# Designing a minibinder against an Hsp20 protein

The target is an Hsp20/alpha crystallin family protein from a Deltaproteobacteria bacterium.

Target sequence: MESLKDKIEKEIREMRRQMLRMFQDFPGPKVMPALHSHRQGWTPPIDVYETSDEYIILVDLAGVDPKDIDIVVEDKVLRIRGRRNRPSIARATRVHEMEIDFGNFERYYRFPTPLDIARATSSYNNGLLEIVLPKKQKHATVTISLTAK

Starting binder: ETIREIGERYMDELYREGVLDGLSAEQLSAILDMFARLVELIEEAEGEVSPEEVEQFFQRFADLARQ

The two are predicted to dock like this:
Amino acid sequence: MESLKDKIEKEIREMRRQMLRMFQDFPGPKVMPALHSHRQGWTPPIDVYETSDEYIILVDLAGVDPKDIDIVVEDKVLRIRGRRNRPSIARATRVHEMEIDFGNFERYYRFPTPLDIARATSSYNNGLLEIVLPKKQKHATVTISLTAK
Amino acid sequence: ETIREIGERYMDELYREGVLDGLSAEQLSAILDMFARLVELIEEAEGEVSPEEVEQFFQRFADLARQ
Repeated sequence: MESLKDKIEKEIREMRRQMLRMFQDFPGPKVMPALHSHRQGWTPPIDVYETSDEYIILVDLAGVDPKDIDIVVEDKVLRIRGRRNRPSIARATRVHEMEIDFGNFERYYRFPTPLDIARATSSYNNGLLEIVLPKKQKHATVTISLTAK
Repeated sequence: ETIREIGERYMDELYREGVLDGLSAEQLSAILDMFARLVELIEEAEGEVSPEEVEQFFQRFADLARQ
């Protein structure tokens, strides 16, 4: 006679077998490399605009908590990193489409001119990240040297 | 805290860790079906398993999915 605990143990062992058969392999990389995205991450799409005085970058990060967005500007390079968490839908029994990217993300962009990093600003509204990166100003000064020699 | 709520904590961890990110829709559907079956079995054994044992069962399930 099998106890209820023994039934549970038996089912967990069957789940292990089912998982192995489902992936046709020992747990590991034979599931296609593209399907191991949890290490590689995804790349958010961006638009980059330039005005006379600044660059304006729009980043599509719908569903990302702003505390999970890391923005770094160093020299001429912008790096955007973070994580978009998949919602837990434990009560679902079937998935028909899965096209939204979740997990870690990273995006780099190099600008052609020096940046005034100290004046950089950002805002995040409705899943759209806006970054404003002013260009370094050239101070136009006419200096007439009065000292001769 | 219900048995389903306990199990959902372990599923939440799998989602947060990105373990499920690489699965096809069909594979994820199979994992979700397995989770539901495990919840049902533990609920049937409620009163015969301690809360610690419930946690251990879900931990083992989650560890399988991580592999």

All structures and binding outcomes here are predictions, with no experimental measurements behind them.

## Candidate 1

The binder takes four replacements: G to N at position 18, S to P at 24, I to L at 31 and F to L at 61. G18 and S24 only graze the target, while I31 and F61 share its M19. Predicted binding is weaker, and the starting design stays. No reliable placement emerges, so the cause cannot be located.

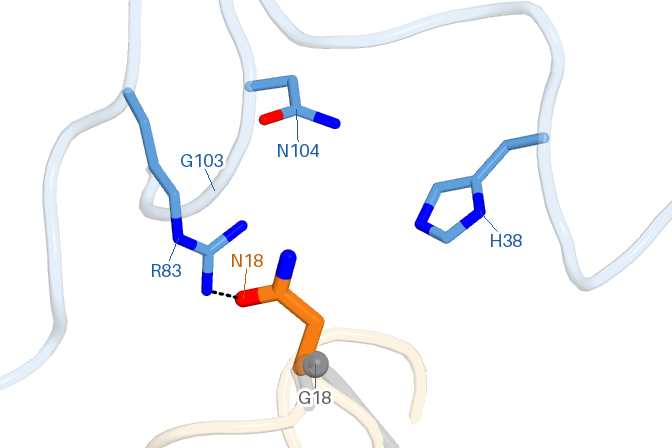
G to N at binder position 18 near target H38 and R83, with the old side chain gray, the new one orange and target residues blue. Each close-up shows one of several predicted models, with close polar atoms joined by dashes; a bond that most other predictions lack is treated as absent in the text.

## Candidate 2

Next comes Y to L at position 15, where the ring lies against the target's R86, P87 and S88. Predicted affinity holds steady, and the replacement is not kept. Leucine meets target R86 and I89, with a backbone hydrogen bond to R83, so another hydrophobic side chain can apparently substitute.

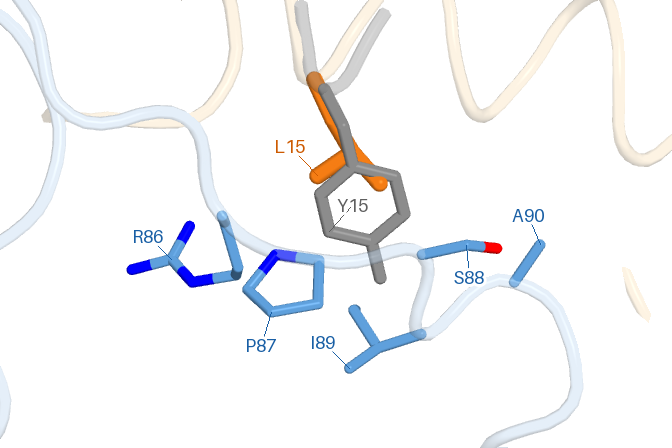
Y to L at position 15, with target residues R86 to A90.

## Candidate 3

E to Y at position 17 alters a residue that just brushes the target's R83. The modelled interface is comparable, so glutamate stays. Tyrosine remains equally peripheral, probably too far out to bury its ring.

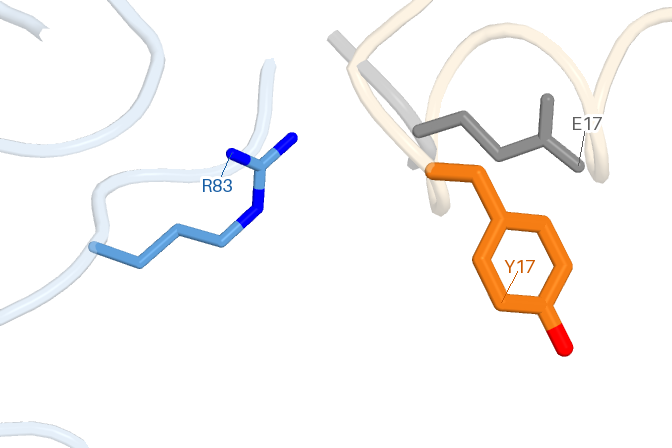
E to Y at position 17, beside target R83.

## Candidate 4

E to I at position 48 removes a charge resting on the target's L4. Predicted binding is essentially unchanged, and the replacement is dropped. Isoleucine touches the same leucine, suggesting that glutamate's aliphatic stem already does the job.

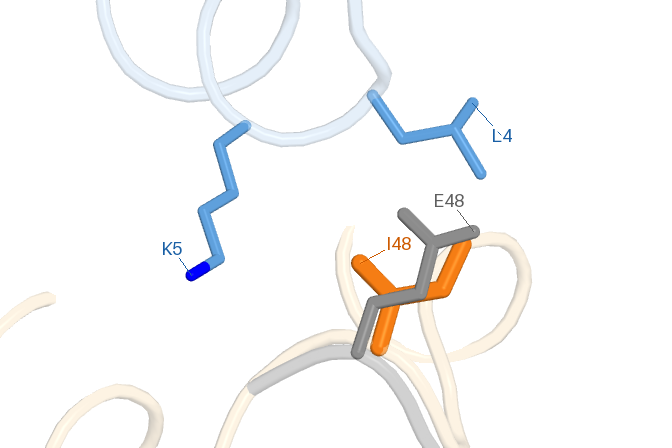
E to I at position 48, with target L4 and K5.

## Candidate 5

M to V at position 34 shortens a side chain lying across M15, Q18 and M19 of a target helix. Predicted affinity decreases sharply, and methionine stays. The variant cannot be placed with confidence. Valine probably lacks the reach to cover this patch, and its branching is less suited to a helix.

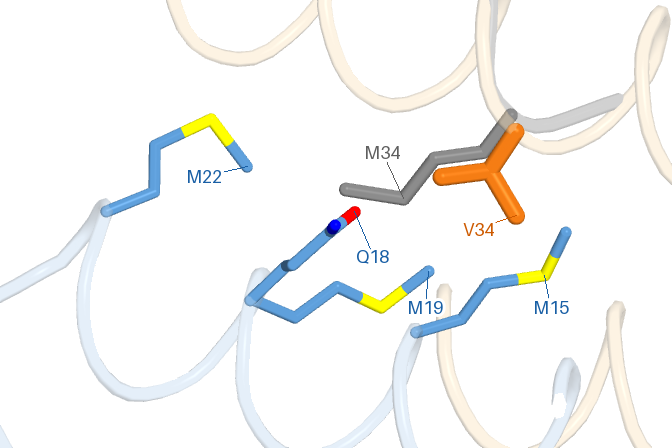
M to V at position 34, facing target M15, Q18, M19 and M22.

## Candidate 6

This candidate combines E to H at position 8, L to F at 20, A to W at 36 and R to Q at 60. E8 touches the target's A90, L20 and A36 have no consistent partners, and R60 contacts target I12 and forms a salt bridge with E9. It is predicted to bind more tightly and becomes the best design so far.

W36 now rests against the target's R91 and T93 and hydrogen-bonds to the backbone of A92. H8 still meets target A90, F20 skims R86 and M98, and Q60 keeps I12 but loses the salt bridge. The tryptophan's added surface is a plausible contributor, though no replacement is isolated.

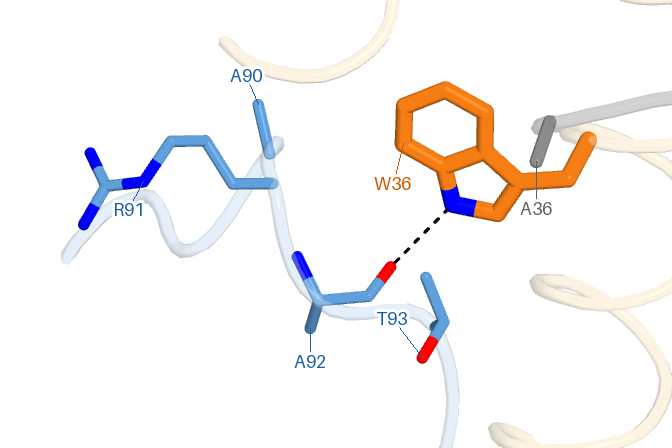
A to W at position 36, with target residues A90 to T93.

## Candidate 7

G to L at position 18 adds a side chain to a binder loop that scarcely reaches the target's R83. Predicted binding is far weaker, so glycine stays. No dependable complex is found. Asparagine here also accompanied a loss, so the loop may need a backbone conformation that favors glycine.

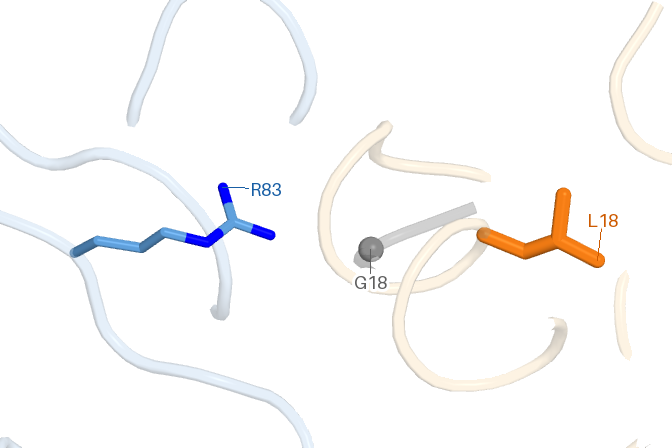
G to L at position 18, near target R83.

## Candidate 8

Y to E at position 15 replaces a residue now contacting the target's R86, S88 and I89, including a hydrogen bond to the I89 backbone. The modelled interface deteriorates severely, and tyrosine is retained. The binder has no convincing placement. Since leucine is tolerated, nonpolar bulk seems more useful here than a charge complementary to the arginine.

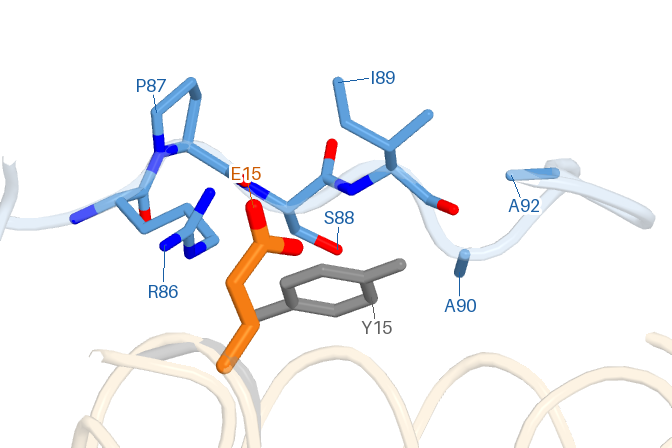
Y to E at position 15, with target R86, S88, I89 and neighbors.

## Candidate 9

The replacements are H to Q at position 8, Y to D at 15, D to Y at 21 and A to L at 25. On the target, H8 touches A90, Y15 covers R86, S88 and I89, D21 pairs with R83 and R86, and A25 meets V95. Predicted affinity decreases, and none is kept.

D15 gains a salt bridge to target R86, but Y21 gives up both of aspartate's bridges and touches Q40. Q8 keeps its contact, and L25 spreads over target V95 to M98. The lost bridges and the charge at 15 may outweigh that extra packing.

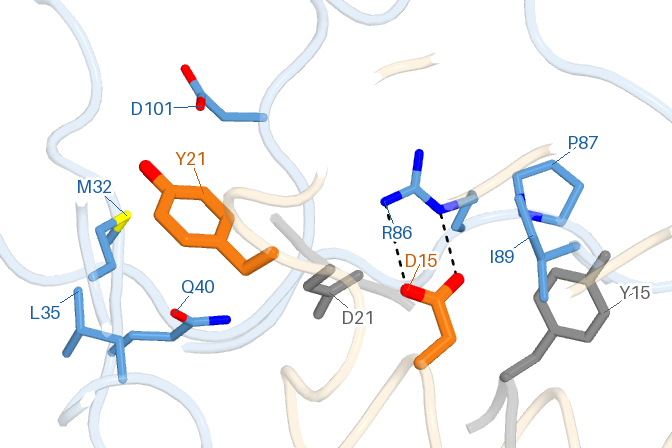
D to Y at position 21 and Y to D at 15, with target Q40, R86 and I89.

## Candidate 10

Here we have D to S at position 12, E to D at 17, E to D at 53 and F to T at 57. D12 hydrogen-bonds to the target's S88, E17 is marginal, E53 pairs with target K5, and F57 covers K5, I8, E9 and I12. The set is predicted to destabilize the complex greatly and is discarded. With no trustworthy model, losing the phenyl ring is only one possible cause.

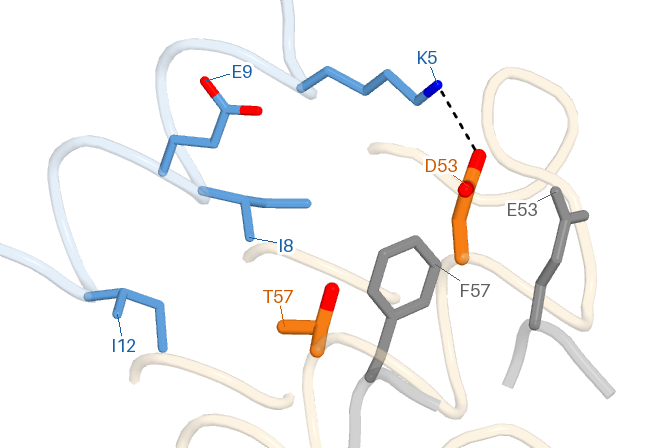
F to T at position 57 and E to D at 53, with target K5, I8, E9 and I12.

## Candidate 11

Q to I at position 27 changes a neighbor of the target's M22. Predicted affinity stays level, and glutamine remains. Isoleucine contacts target F26 instead, apparently an even trade.

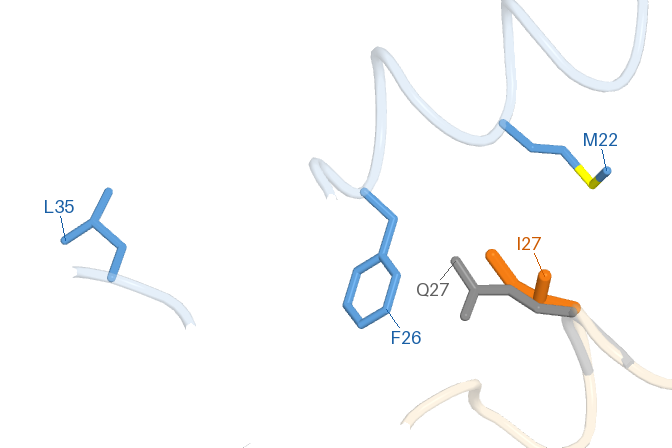
Q to I at position 27, with target M22, F26 and L35.

## Candidate 12

This set is D to Y at position 12, G to K at 18, W to M at 36 and L to H at 64. On the target, D12 bonds to S88, G18 grazes R83, W36 spans R91 to T93, and L64 contacts M15, R16 and M19. Predicted binding is much weaker, and the set is dropped. The placement is uncertain; losing G18 might suffice, though a polar histidine among methionines could also hurt.

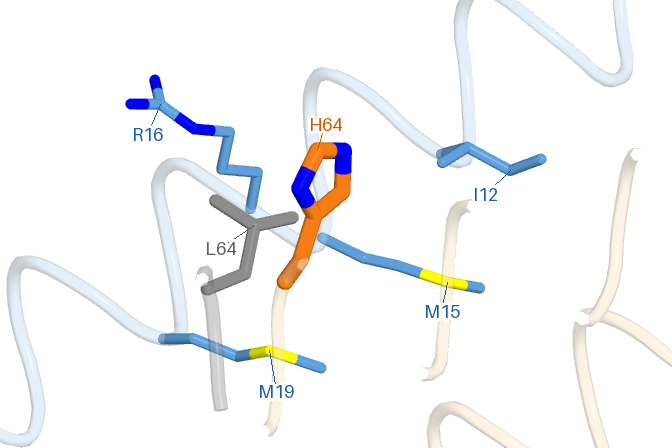
L to H at position 64, with target I12, M15, R16 and M19.

## Candidate 13

E to D at position 17 joins L to I at 23, A to M at 45 and E to H at 53. E17 hardly engages, while L23, A45 and E53 meet the target's F23, L4 and K5, respectively. Predicted affinity decreases steeply, and nothing carries forward. No credible complex results, but methionine may crowd alanine's space, and histidine cannot reproduce the salt bridge to target K5.

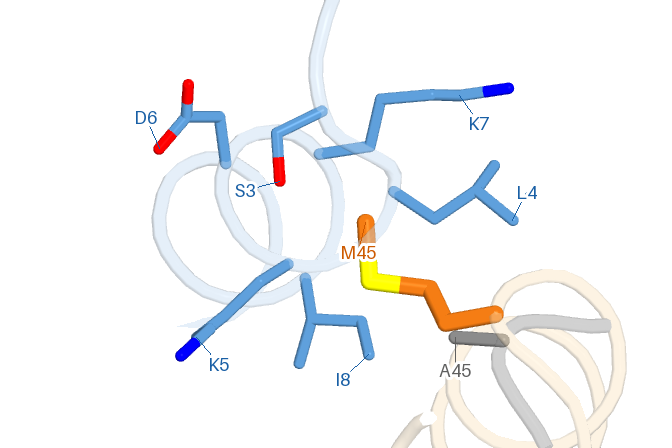
A to M at position 45, with target residues S3 to I8.

## Candidate 14

The binder receives D to L at position 12, A to V at 25, Q to Y at 27 and W to E at 36. The outgoing residues contact the target's S88, V95, M22 and R91 to T93, respectively. The modelled interface deteriorates badly, and all four are rejected. Without a settled placement, the lost tryptophan surface and aspartate hydrogen bond are only suspects.

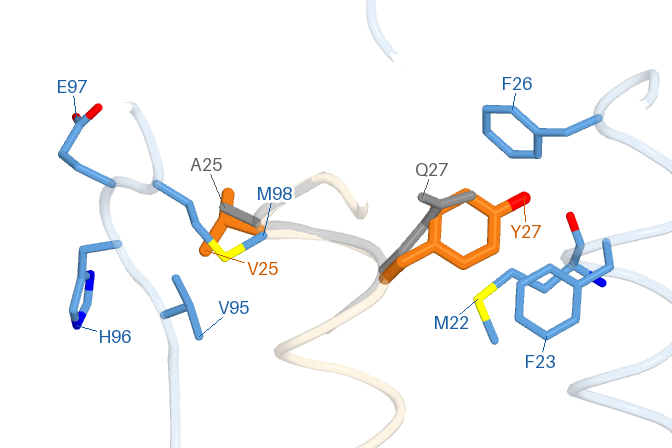
Q to Y at position 27 and A to V at 25, with target M22, F23, F26 and V95.

## Candidate 15

D to A at position 33 trims an acidic residue that only skims the target's T93. Predicted binding is far stronger, making this the best design so far.

The binder shifts, and A33 sits against Y108 on a target strand. Binder H8, D12 and Y15 give up contacts with target A90, S88 and R86. Now binder R4 forms a salt bridge with target E74, and both R4 and H8 touch D75. Binder W36 lies across the strands at V72, V77, R79 and Y108. Aspartate would probably be costly to bury against the tyrosine, whereas a small, helix-friendly alanine allows close approach.

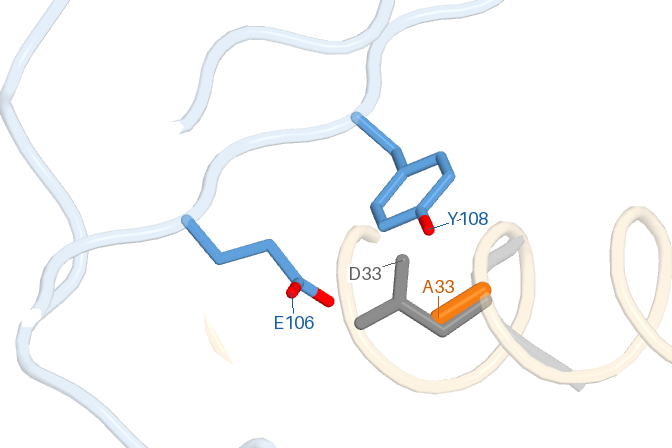
D to A at position 33, with target E106 and Y108.

## Candidate 16

V to L at position 49 lengthens a loop residue touching the target's K5. The variant is predicted to bind far more weakly, so valine stays. Leucine retains that contact, but binder R4 loses packing with target D75, and H8 loses its K76 contact and a backbone hydrogen bond with R110. Local contacts do not explain this; the longer side chain may disturb the arrangement of the binder's helices.

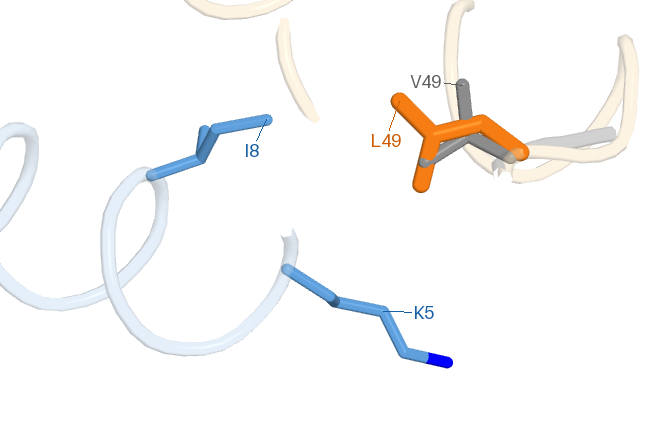
V to L at position 49, with target K5 and I8.

## Candidate 17

The replacements are L to W at position 38, L to R at 41, A to N at 45 and L to W at 64. All four line the target helix, at I12, at K7 and E11, at L4, and at M15, R16 and M19, respectively. They are predicted to destabilize the complex severely and are not adopted. No firm placement survives, plausibly because bulky and polar groups disrupt a close hydrophobic fit.

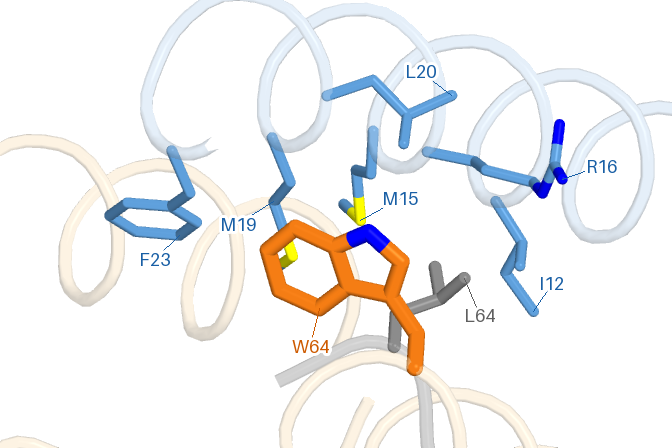
L to W at position 64, with target M15, R16, M19 and neighbors.

## Candidate 18

F to Y at position 57 adds a hydroxyl to the ring covering the target's I8, E9 and I12. Predicted affinity is about the same, and phenylalanine stays. Tyrosine still covers both isoleucines, suggesting that the ring does the work.

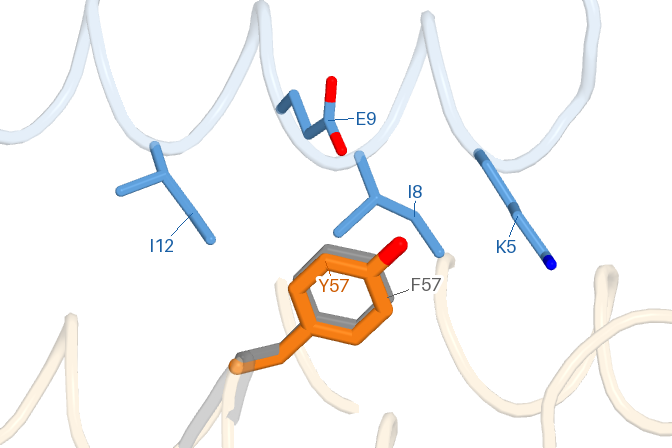
F to Y at position 57, with target K5, I8, E9 and I12.

## What the predictions favor

Candidate 15 is the best overall, confidently modelled and predicted to bind far more tightly than the start. It carries H8, F20, A33, W36 and Q60.

Final binder: ETIREIGHRYMDELYREGVFDGLSAEQLSAILAMFWRLVELIEEAEGEVSPEEVEQFFQQFADLARQ

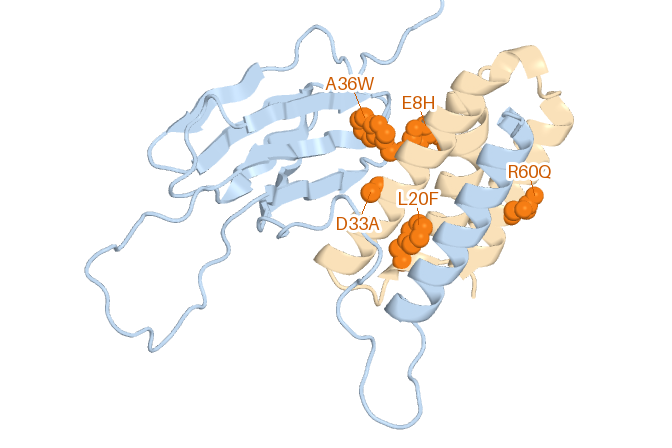
The final complex, with the target pale blue, the binder pale orange and side chains differing from the start as orange spheres.

Along the target's helical surface, from L4 to F23, the predictions favor fitted hydrophobic side chains: binder M34, L38, L41, I42, A45, F61 and L64, with an aromatic ring at 57. Binder E44 and E53 add salt bridges to target K7 and K5.

On the target's strands, they favor a small, uncharged A33 against Y108, flanked by binder L32 and the broad W36. Nearby, binder R4 pairs with target E74 and D75, D12 pairs with K76 and R110, and H8 and Y15 also engage R110. Most of these roles are read from the model rather than isolated by single replacements.

The predictions argue against aspartate at binder position 33, valine at 34, leucine at 49 and replacing G18. Acidic residues at 15 also fare poorly, though they were tried only before the shift. Extra hydrophobicity at 17, 27 or 48 brings no predicted gain.